The target was a DUF6978 family protein from Paenibacillus, possibly a single domain of the full protein.

Target sequence: MLSQDEVDYLLSLIKILTDSKGIKLPIPGESLELQLHGKDDREKFIIDVNRKGTINVKKCTFQTRHQKSIVLLRLDLSGSPHRNPNGDVIQCPHLHIFKEGYGTSWAYPIDDKIFSDVDNLAQALKDFLLYNHVEEPYPAIMQIQTLI

The binder was an antibody Fv, with starting sequence: VH: EVQLQESGPSLVKPSQTLSLTCSVTGDIFTDYHLSWIRKFPGNKLEYMGYITLIGITYYHPSLKSRISITRDTSKNQHYLQLSSVTTEDTATYYCANYPLFYWGEGTLVTVSA VL: DIVLTQSPATLSVTPGDSVSLSCRASQSISDYLHWYQQKSHESPRLLIKYATTLLSGIPSRFSGSGSGTDFTLSINSVETEDFGMYFCQQSYTRPRTFGGGTKLEIK

This is the structural model for those sequences.
């Protein structure tokens, strides 16, 4: 179990996307993993782009995991409200942040200066990468339109 | 809402060290990297560098030999030191979060004999 | 270092006019171009990130376009509160650099 000091270090670490190729955003029902390493060249991270749950076509979750699959951050762009441990209900979009002893059970309203266009998934992903201190520039982020 | 405020002396003599403090208040439930930017007379802006919560820094290469950015997390304060100043360092100095969403009010520092 | 060249240096307009401000990069920076406004006696304010994305709370009369080397900030129907300096800034490569600014002033 990570201490809060260890998580704060991991969240603050400058991260580098391992693959420089373009990012194709998943369609509803799919997911994508982005591989990252810390600039310290020791820590490894995964950013999940999850669109599983085909019932809500707007549902999308971004989350940052440390290499042991410990979730550090989760951004829920849409979906059900979240009840915090203190009983408060936080509407989507909201940001879960790891807290020692709680995992990601605490959620907060997003800062709309940082996450300024939650309906634009490509922009929301760029904002999430920047929030995680991922070094720019990022690969091109594409949303593929499926024709048929 | 995050609020930032610079403070420090408005006049510094050549060859001395310029020292500024940035105080951060407001709703900061995630770590922000703190940046320093300066605006010269004539409206040229320069990104000087930043510091993370855990003390990792990045400095503009032209300033690297003279600049030091430090922090005191217990006070929610960050500090800029720029050594061996000349009149060319006269500027308005801003602290801002990284990436530059929130800016302080700025403080004019004049370097003159 | 990536040089950002803003033009014109000064733009004199009457409220209600529509204007376009130019920023050109010395090499391609994709869409890693950000626009700031600085009014007299105020700090800079981020208006547009990544060439086209308007920040929350910025009036919709502001818009951004362009990619690669040529970028434009447009203001549809300038209001009296819009006068001031406008700066572009790139985050494509280090060091991060700003353009020289465009002053938007009343005619």
């Amino acid at each position: 179990m990570l201490s809060q000091d260890e998580v704060d270090y991991l969240l603050s670490l400058i991260k580098i996307l391992t693959d420089s190729k373009g990012i194709k955003l998943p369609i509803p029902g799919e997911s994508l993993e982005l591989q990252l390493h810390g600039k310290d060249d020791r820590e490894k991270f995964i950013i999940d782009v999850n669109r599983k749950g085909t019932i809500n076509v707007k549902k999308c979750t971004f989350q940052t995991r440390h290499q042991k699959s410990i979730v550090l951050l989760r951004l829920d762009l849409s979906g059900s409200p979240h009840r915090n441990p203190n009983g408060d209900v936080i509407q989507c979009p909201h940001l879960h942040i790891f807290k020692e002893g709680y995992g990601t059970s605490w959620a907060y309203p997003i800062d709309d200066k940082i996450f300024s266009d939650v309906d634009n998934l490509a922009q929301a992903l760029k904002d999430f990468l920047l929030y995680n201190h991922v070094e720019e520039p990022y690969p091109a982020i594409m949303q593929i339109q499926t024709l048929i | 809402e995050v609020q930032l405020q610079e403070s420090g002396p408005s006049l510094v003599k050549p060859s001395q060290t310029l020292s500024l403090t940035c105080s951060v208040t407001g709703d900061i439930f995630t770590d922000y990297h703190l940046s320093w930017i300066r605006k010269f007379p004539g409206n040229k802006l320069e990104y000087m560098g930043y510091i993370t919560l855990i003390g990792i820094t990045y400095y503009h290469p032209s300033l690297k030999s003279r600049i030091s950015i430090t922090r005191d997390t217990s006070k929610n304060q960050h500090y800029l030191q720029l050594s061996s100043v000349t009149t060319e360092d006269t500027a308005t100095y801003y602290c801002a979060n990284y990436p530059l969403f929130y800016w302080g009010e700025g403080t004019l520092v004049t370097v003159s004999a | 270092d990536i040089v950002l060249t803003q033009s014109p240096a000064t733009l004199s307009v009457t409220p209600g006019d529509s204007v376009s401000l130019s920023c050109r990069a010395s090499q391609s920076i994709s869409d890693y171009l950000h626009w700031y406004q600085q009014k007299s006696h105020e700090s800079p304010r981020l208006l547009i990130k990544y060439a086209t994305t308007l920040l929350s709370g910025i009036p919709s009369r502001f818009s951004g376009s362009g990619s690669g080397t040529d970028f434009t900030l447009s203001i549809n129907s300038v209001e009296t509160e819009d006068f001031g300096m406008y700066f572009c800034q790139q985050s494509y490569t280090r060091p991060r650099t700003f353009g020289g600014g465009t002053k938007l002033e009343i005619k």

The site combined helical residues (including D8, Y9, S12, K126, D127 and L130), strand residues I97 and Y108, and loops carrying I14, D111 to S116 and H133 to Y138. Numbering was sequential along each chain, and antibody residues are marked heavy or light. All structures and binding effects described here were computed, not measured.

The first mutant was light K49T. This framework lysine formed a salt bridge with target D127 and hydrogen bonds to S116 and the I114 backbone. Predicted binding was far weaker than for the starting design. No reliable pose emerged, probably because threonine is too short and lacks the charge to replace those interactions.

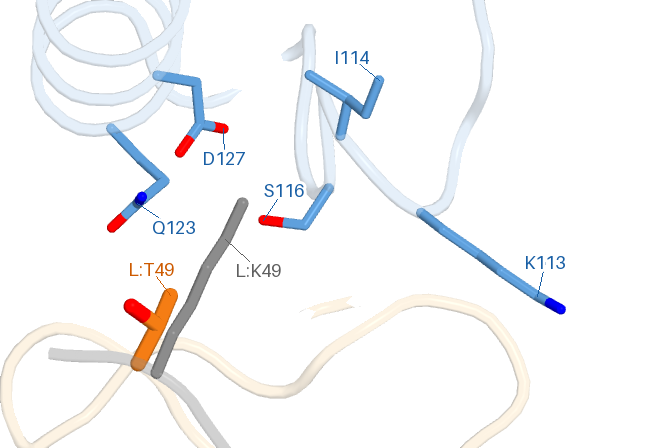
Light K49T near target I114, S116 and D127, with the old side chain gray, the new one orange and target residues blue. Each close-up shows one of several predicted models, with close polar atoms joined by dashes; a bond that most other predictions lack is treated as absent in the text.

Heavy I54F was paired with light Y32M. The isoleucine rested on target Y9, while the tyrosine lay against E136, P137 and Y138 and hydrogen-bonded to the Y138 backbone. The pair scored far below the starting design and could not be placed with confidence. Methionine lacks the ring and hydroxyl that fitted this loop, though the bulkier heavy F54 may also have contributed.

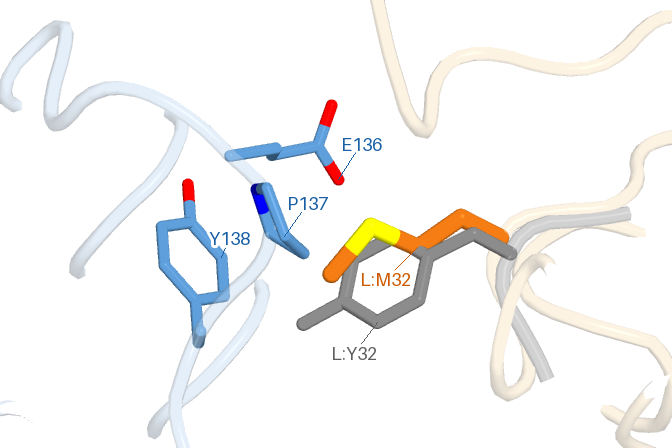
Light Y32M laid onto the earlier design's pose, beside target E136, P137 and Y138.

Heavy H33L and heavy F101Y came next. The histidine touched and hydrogen-bonded to target H133, and the phenylalanine lay against K113, I114 and L130. Predicted binding was stronger, and this mutant became the current lead. Heavy L33 still met H133, without the hydrogen bond, and heavy Y101 touched only I114. These contacts did not explain the gain, and neither mutation could be credited alone.

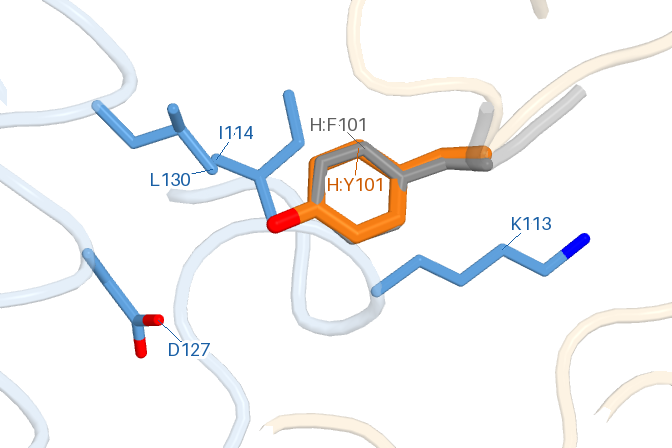
Heavy F101Y among target K113, I114, D127 and L130.

Light R94K changed an arginine that formed a salt bridge with target E135 but sat near the like-charged K39. It was predicted to stabilize the complex and was carried forward. Lysine kept both the bridge and the unfavorable neighbor. Elsewhere, heavy F29 gained contact with target L73, heavy T52 with I14 and heavy Y101 with K113, so the smaller charged group may have let the Fv settle differently.

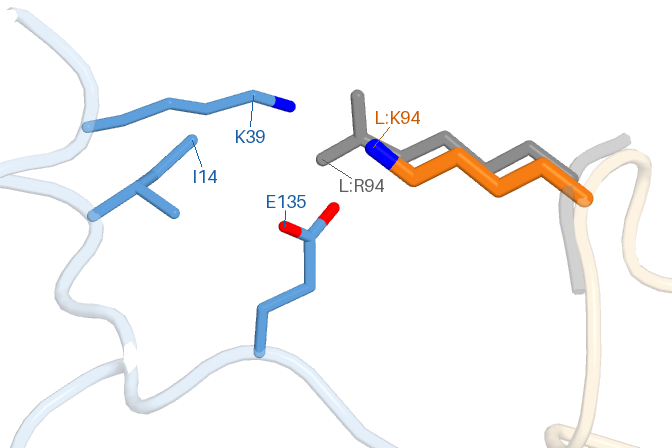
Light R94K with target I14, K39 and E135.

Heavy Y32W was combined with light S91D. Heavy Y32, initially against target I114, by now touched D8, L11, S12 and H133 and hydrogen-bonded to D8. The serine hydrogen-bonded to E136. The result was a large predicted loss against the current lead. Tryptophan retained only L11, and aspartate put a negative charge beside E136. Either the lost contacts or the repulsion could have been responsible.

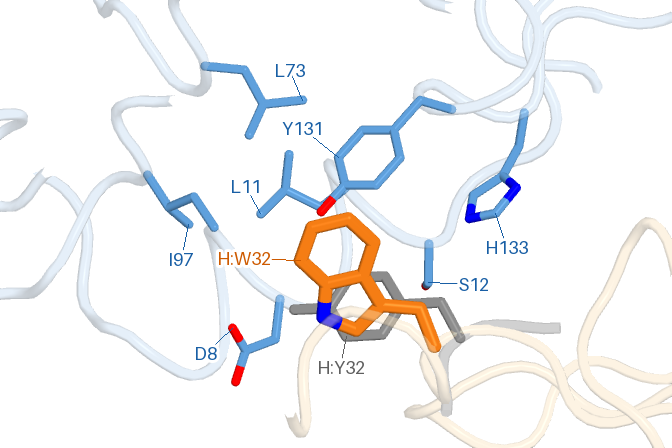
Heavy Y32W near target D8, L11, S12 and H133.

Another mutant joined heavy Y101F, at a residue touching target K113 and I114, with light Y32Q, at the tyrosine on the E136 to Y138 loop. It scored far below the current lead, with no dependable pose. Phenylalanine had been compatible with the starting pose, so suspicion fell mainly on glutamine, which can hydrogen-bond but offers P137 no aromatic face.

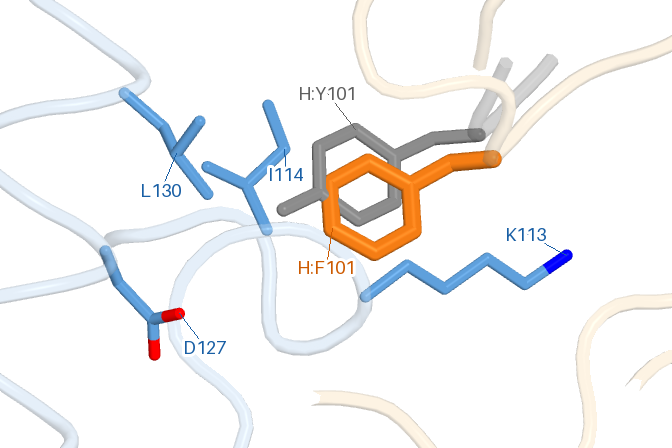
Heavy Y101F beside target K113, I114, D127 and L130.

Heavy I54T and light S91G altered the residues that touched target Y9 and hydrogen-bonded to E136, respectively. Predicted binding was essentially unchanged, and the current lead was kept. Threonine still reached Y9, while glycine only grazed E136. Unless the effects cancelled, neither the isoleucine nor the serine's hydrogen bond was essential.

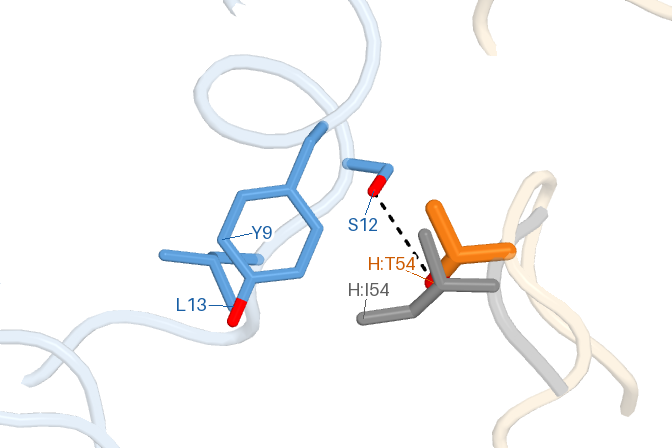
Heavy I54T near target Y9, S12 and L13.

Heavy L33H and heavy Y101F restored the starting residues at positions touching target H133 and K113/I114, this time with light K94 present. The reversal was predicted to destabilize the complex. Both residues kept those partners, and heavy Y98 gained L130, but heavy F29 lost L11, L73 and Y131. This supported the leucine and tyrosine as a pair, perhaps through how they positioned the heavy loops.

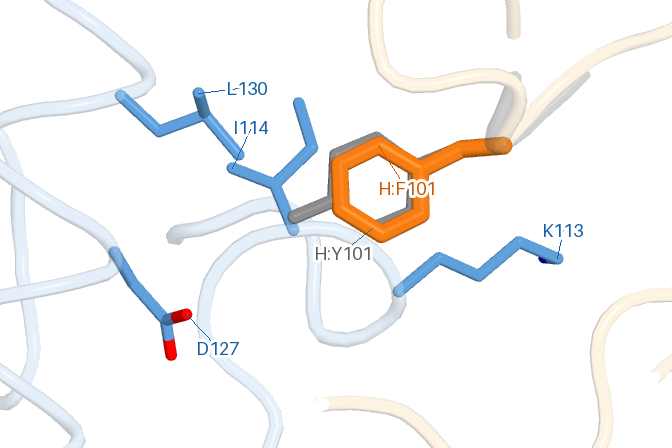
Heavy Y101F with target K113, I114, D127 and L130.

Light K49R was tried with light Y92L. The lysine bonded to target S116, D127 and the backbone of K113 and I114, and the tyrosine rested on P137. Predicted binding was much weaker. Arginine kept S116 and D127 but lost the backbone bonds, leucine still touched P137, and heavy Y32 lost its bond to D8. Positive charge alone may not have sufficed at light 49, although the smaller light L92 could share the blame.

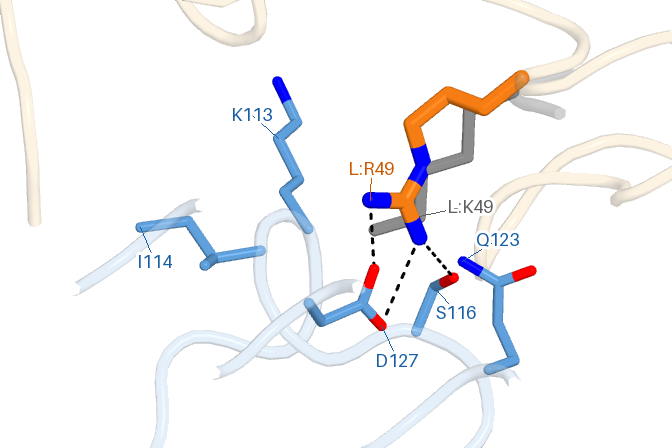
Light K49R among target K113, I114, S116 and D127.

Heavy L100F changed a CDR-H3 residue that had no consistent contact with the target. It scored below the current lead. Phenylalanine made no lasting contact either, leaving the loss unexplained at the interface, though the ring might have disturbed packing within the Fv.

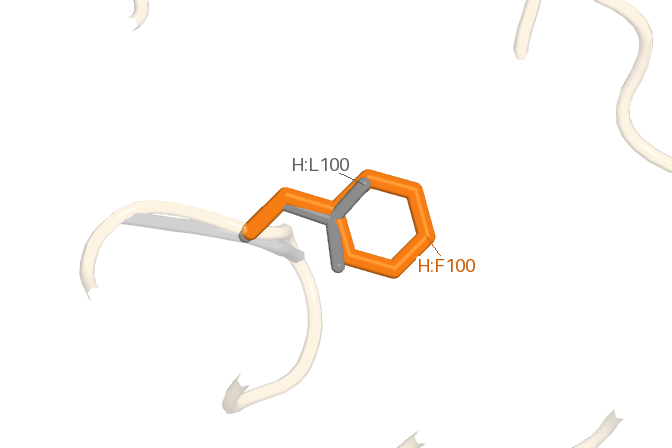
Heavy L100F, with no target residue close enough to be drawn.

Heavy L33R and heavy Y50H replaced residues lying against target H133 and I14, respectively. Together they gave a predicted loss. Arginine touched H133 and added a hydrogen bond, but histidine no longer held I14. Heavy F29 also gave up L11, L73 and Y131 while gaining Y108. The new polar bond apparently did not make up for the lost hydrophobic packing.

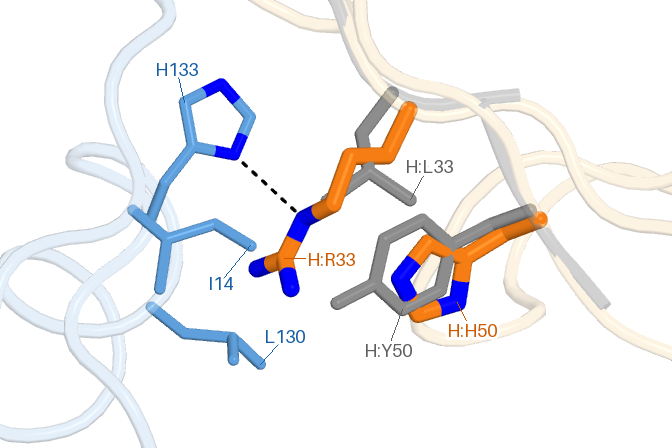
Heavy L33R and heavy Y50H near target I14, L130 and H133.

Light Y32K was paired with light L54H. The tyrosine held the target's E136 to Y138 loop, whereas the leucine only brushed S116. Predicted binding fell far below that of the current lead, and no trustworthy pose was found. Lysine might have complemented E136, but charge seemed a poor substitute for the ring. An effect of the histidine could not be excluded.

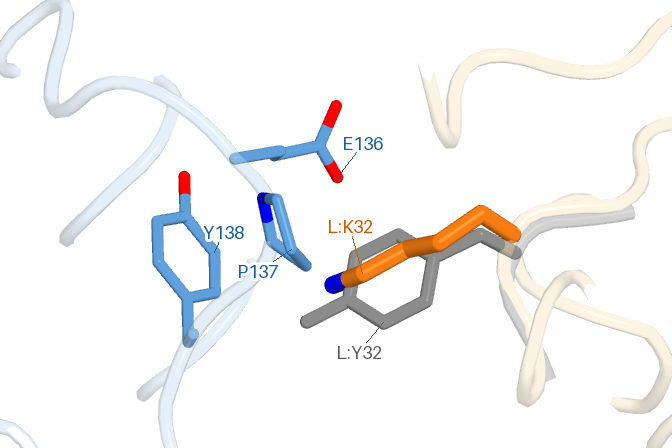
Light Y32K laid onto the earlier design's pose, beside target E136, P137 and Y138.

Heavy I54G and heavy P99G removed side chains that touched target Y9 and L130, respectively. This mutant scored above the current lead and replaced it. Heavy G54 only skimmed Y9 and S12, and heavy G99 hardly met L130. However, heavy Y98 gained I14 and L130 and heavy L33 gained I14, while heavy F29 lost I97. The extra room or flexibility probably let neighbors pack closer, though the share of each glycine was unknown.

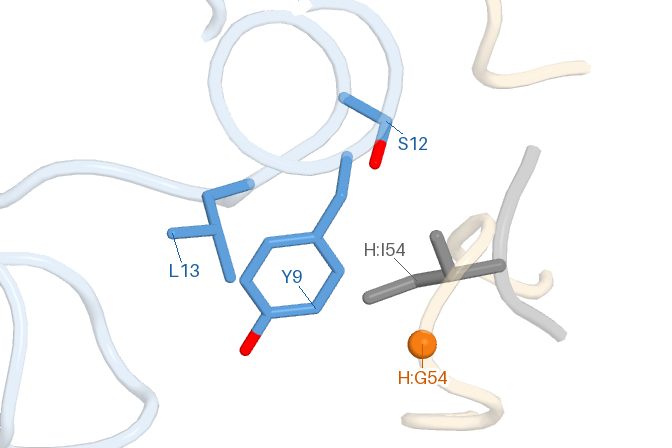
Heavy I54G near target Y9, S12 and L13.

Light Y32D and light Y92P changed the tyrosines flanking target P137, the former also touching E136 and bonding to the Y138 backbone. The pair was predicted to destabilize the complex severely. Proline touched E136 and P137, but aspartate lost the tyrosine's contacts and brought like charge near E136. Light Y50 also stopped packing against E136. Repulsion and the loss of both rings likely loosened the grip on this loop.

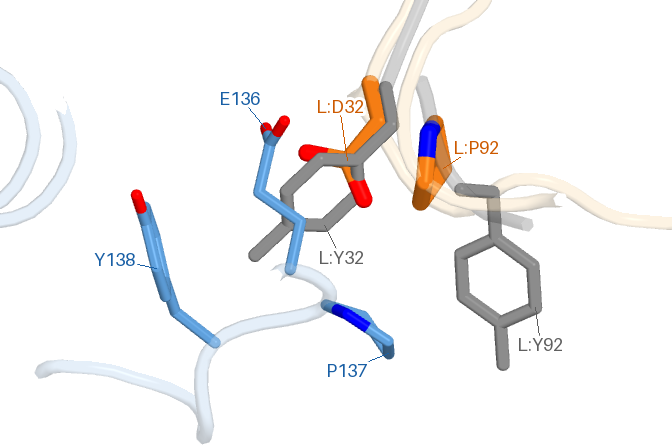
Light Y32D and light Y92P with target E136, P137 and Y138.

The best design overall carried heavy H33L, I54G, P99G and F101Y with light R94K. It had a confidently modelled interface and far stronger predicted binding than the starting design.

Final sequence: VH: EVQLQESGPSLVKPSQTLSLTCSVTGDIFTDYLLSWIRKFPGNKLEYMGYITLGGITYYHPSLKSRISITRDTSKNQHYLQLSSVTTEDTATYYCANYGLYYWGEGTLVTVSA VL: DIVLTQSPATLSVTPGDSVSLSCRASQSISDYLHWYQQKSHESPRLLIKYATTLLSGIPSRFSGSGSGTDFTLSINSVETEDFGMYFCQQSYTKPRTFGGGTKLEIK

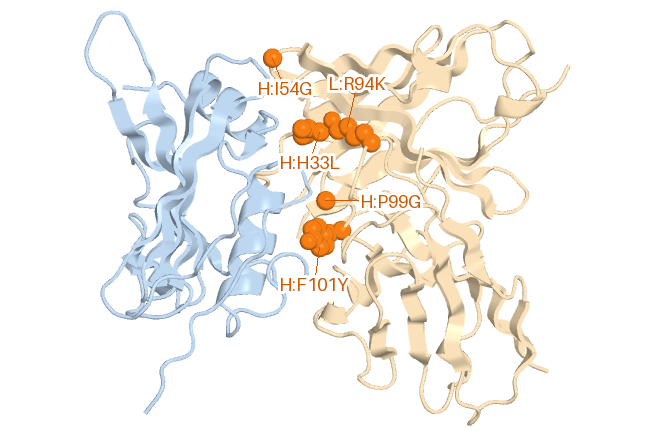
The final complex, with the target pale blue, the binder pale orange and side chains differing from the start as orange spheres.

On the light chain, the predictions favored lysine at 49, reaching target D127, S116 and the nearby backbone, and tyrosine at 32, against the E136 to Y138 loop. Every mutant replacing either suffered a large predicted loss, although only light K49T was tested alone. They also favored lysine over arginine at light 94, opposite E135, and keeping light Y92 on P137.

On the heavy chain, they favored hydrophobic and aromatic packing: L33, Y50 and Y98 around target I14, H133 and L130, Y101 against K113 and I114, and Y32 bonded to D8. Glycines at heavy 54 and 99 were favored as a pair. The changes to avoid, mostly judged from paired mutations, were acidic residues beside target E136, polar replacements at heavy 33 and 50, and added bulk at heavy 32 or 100.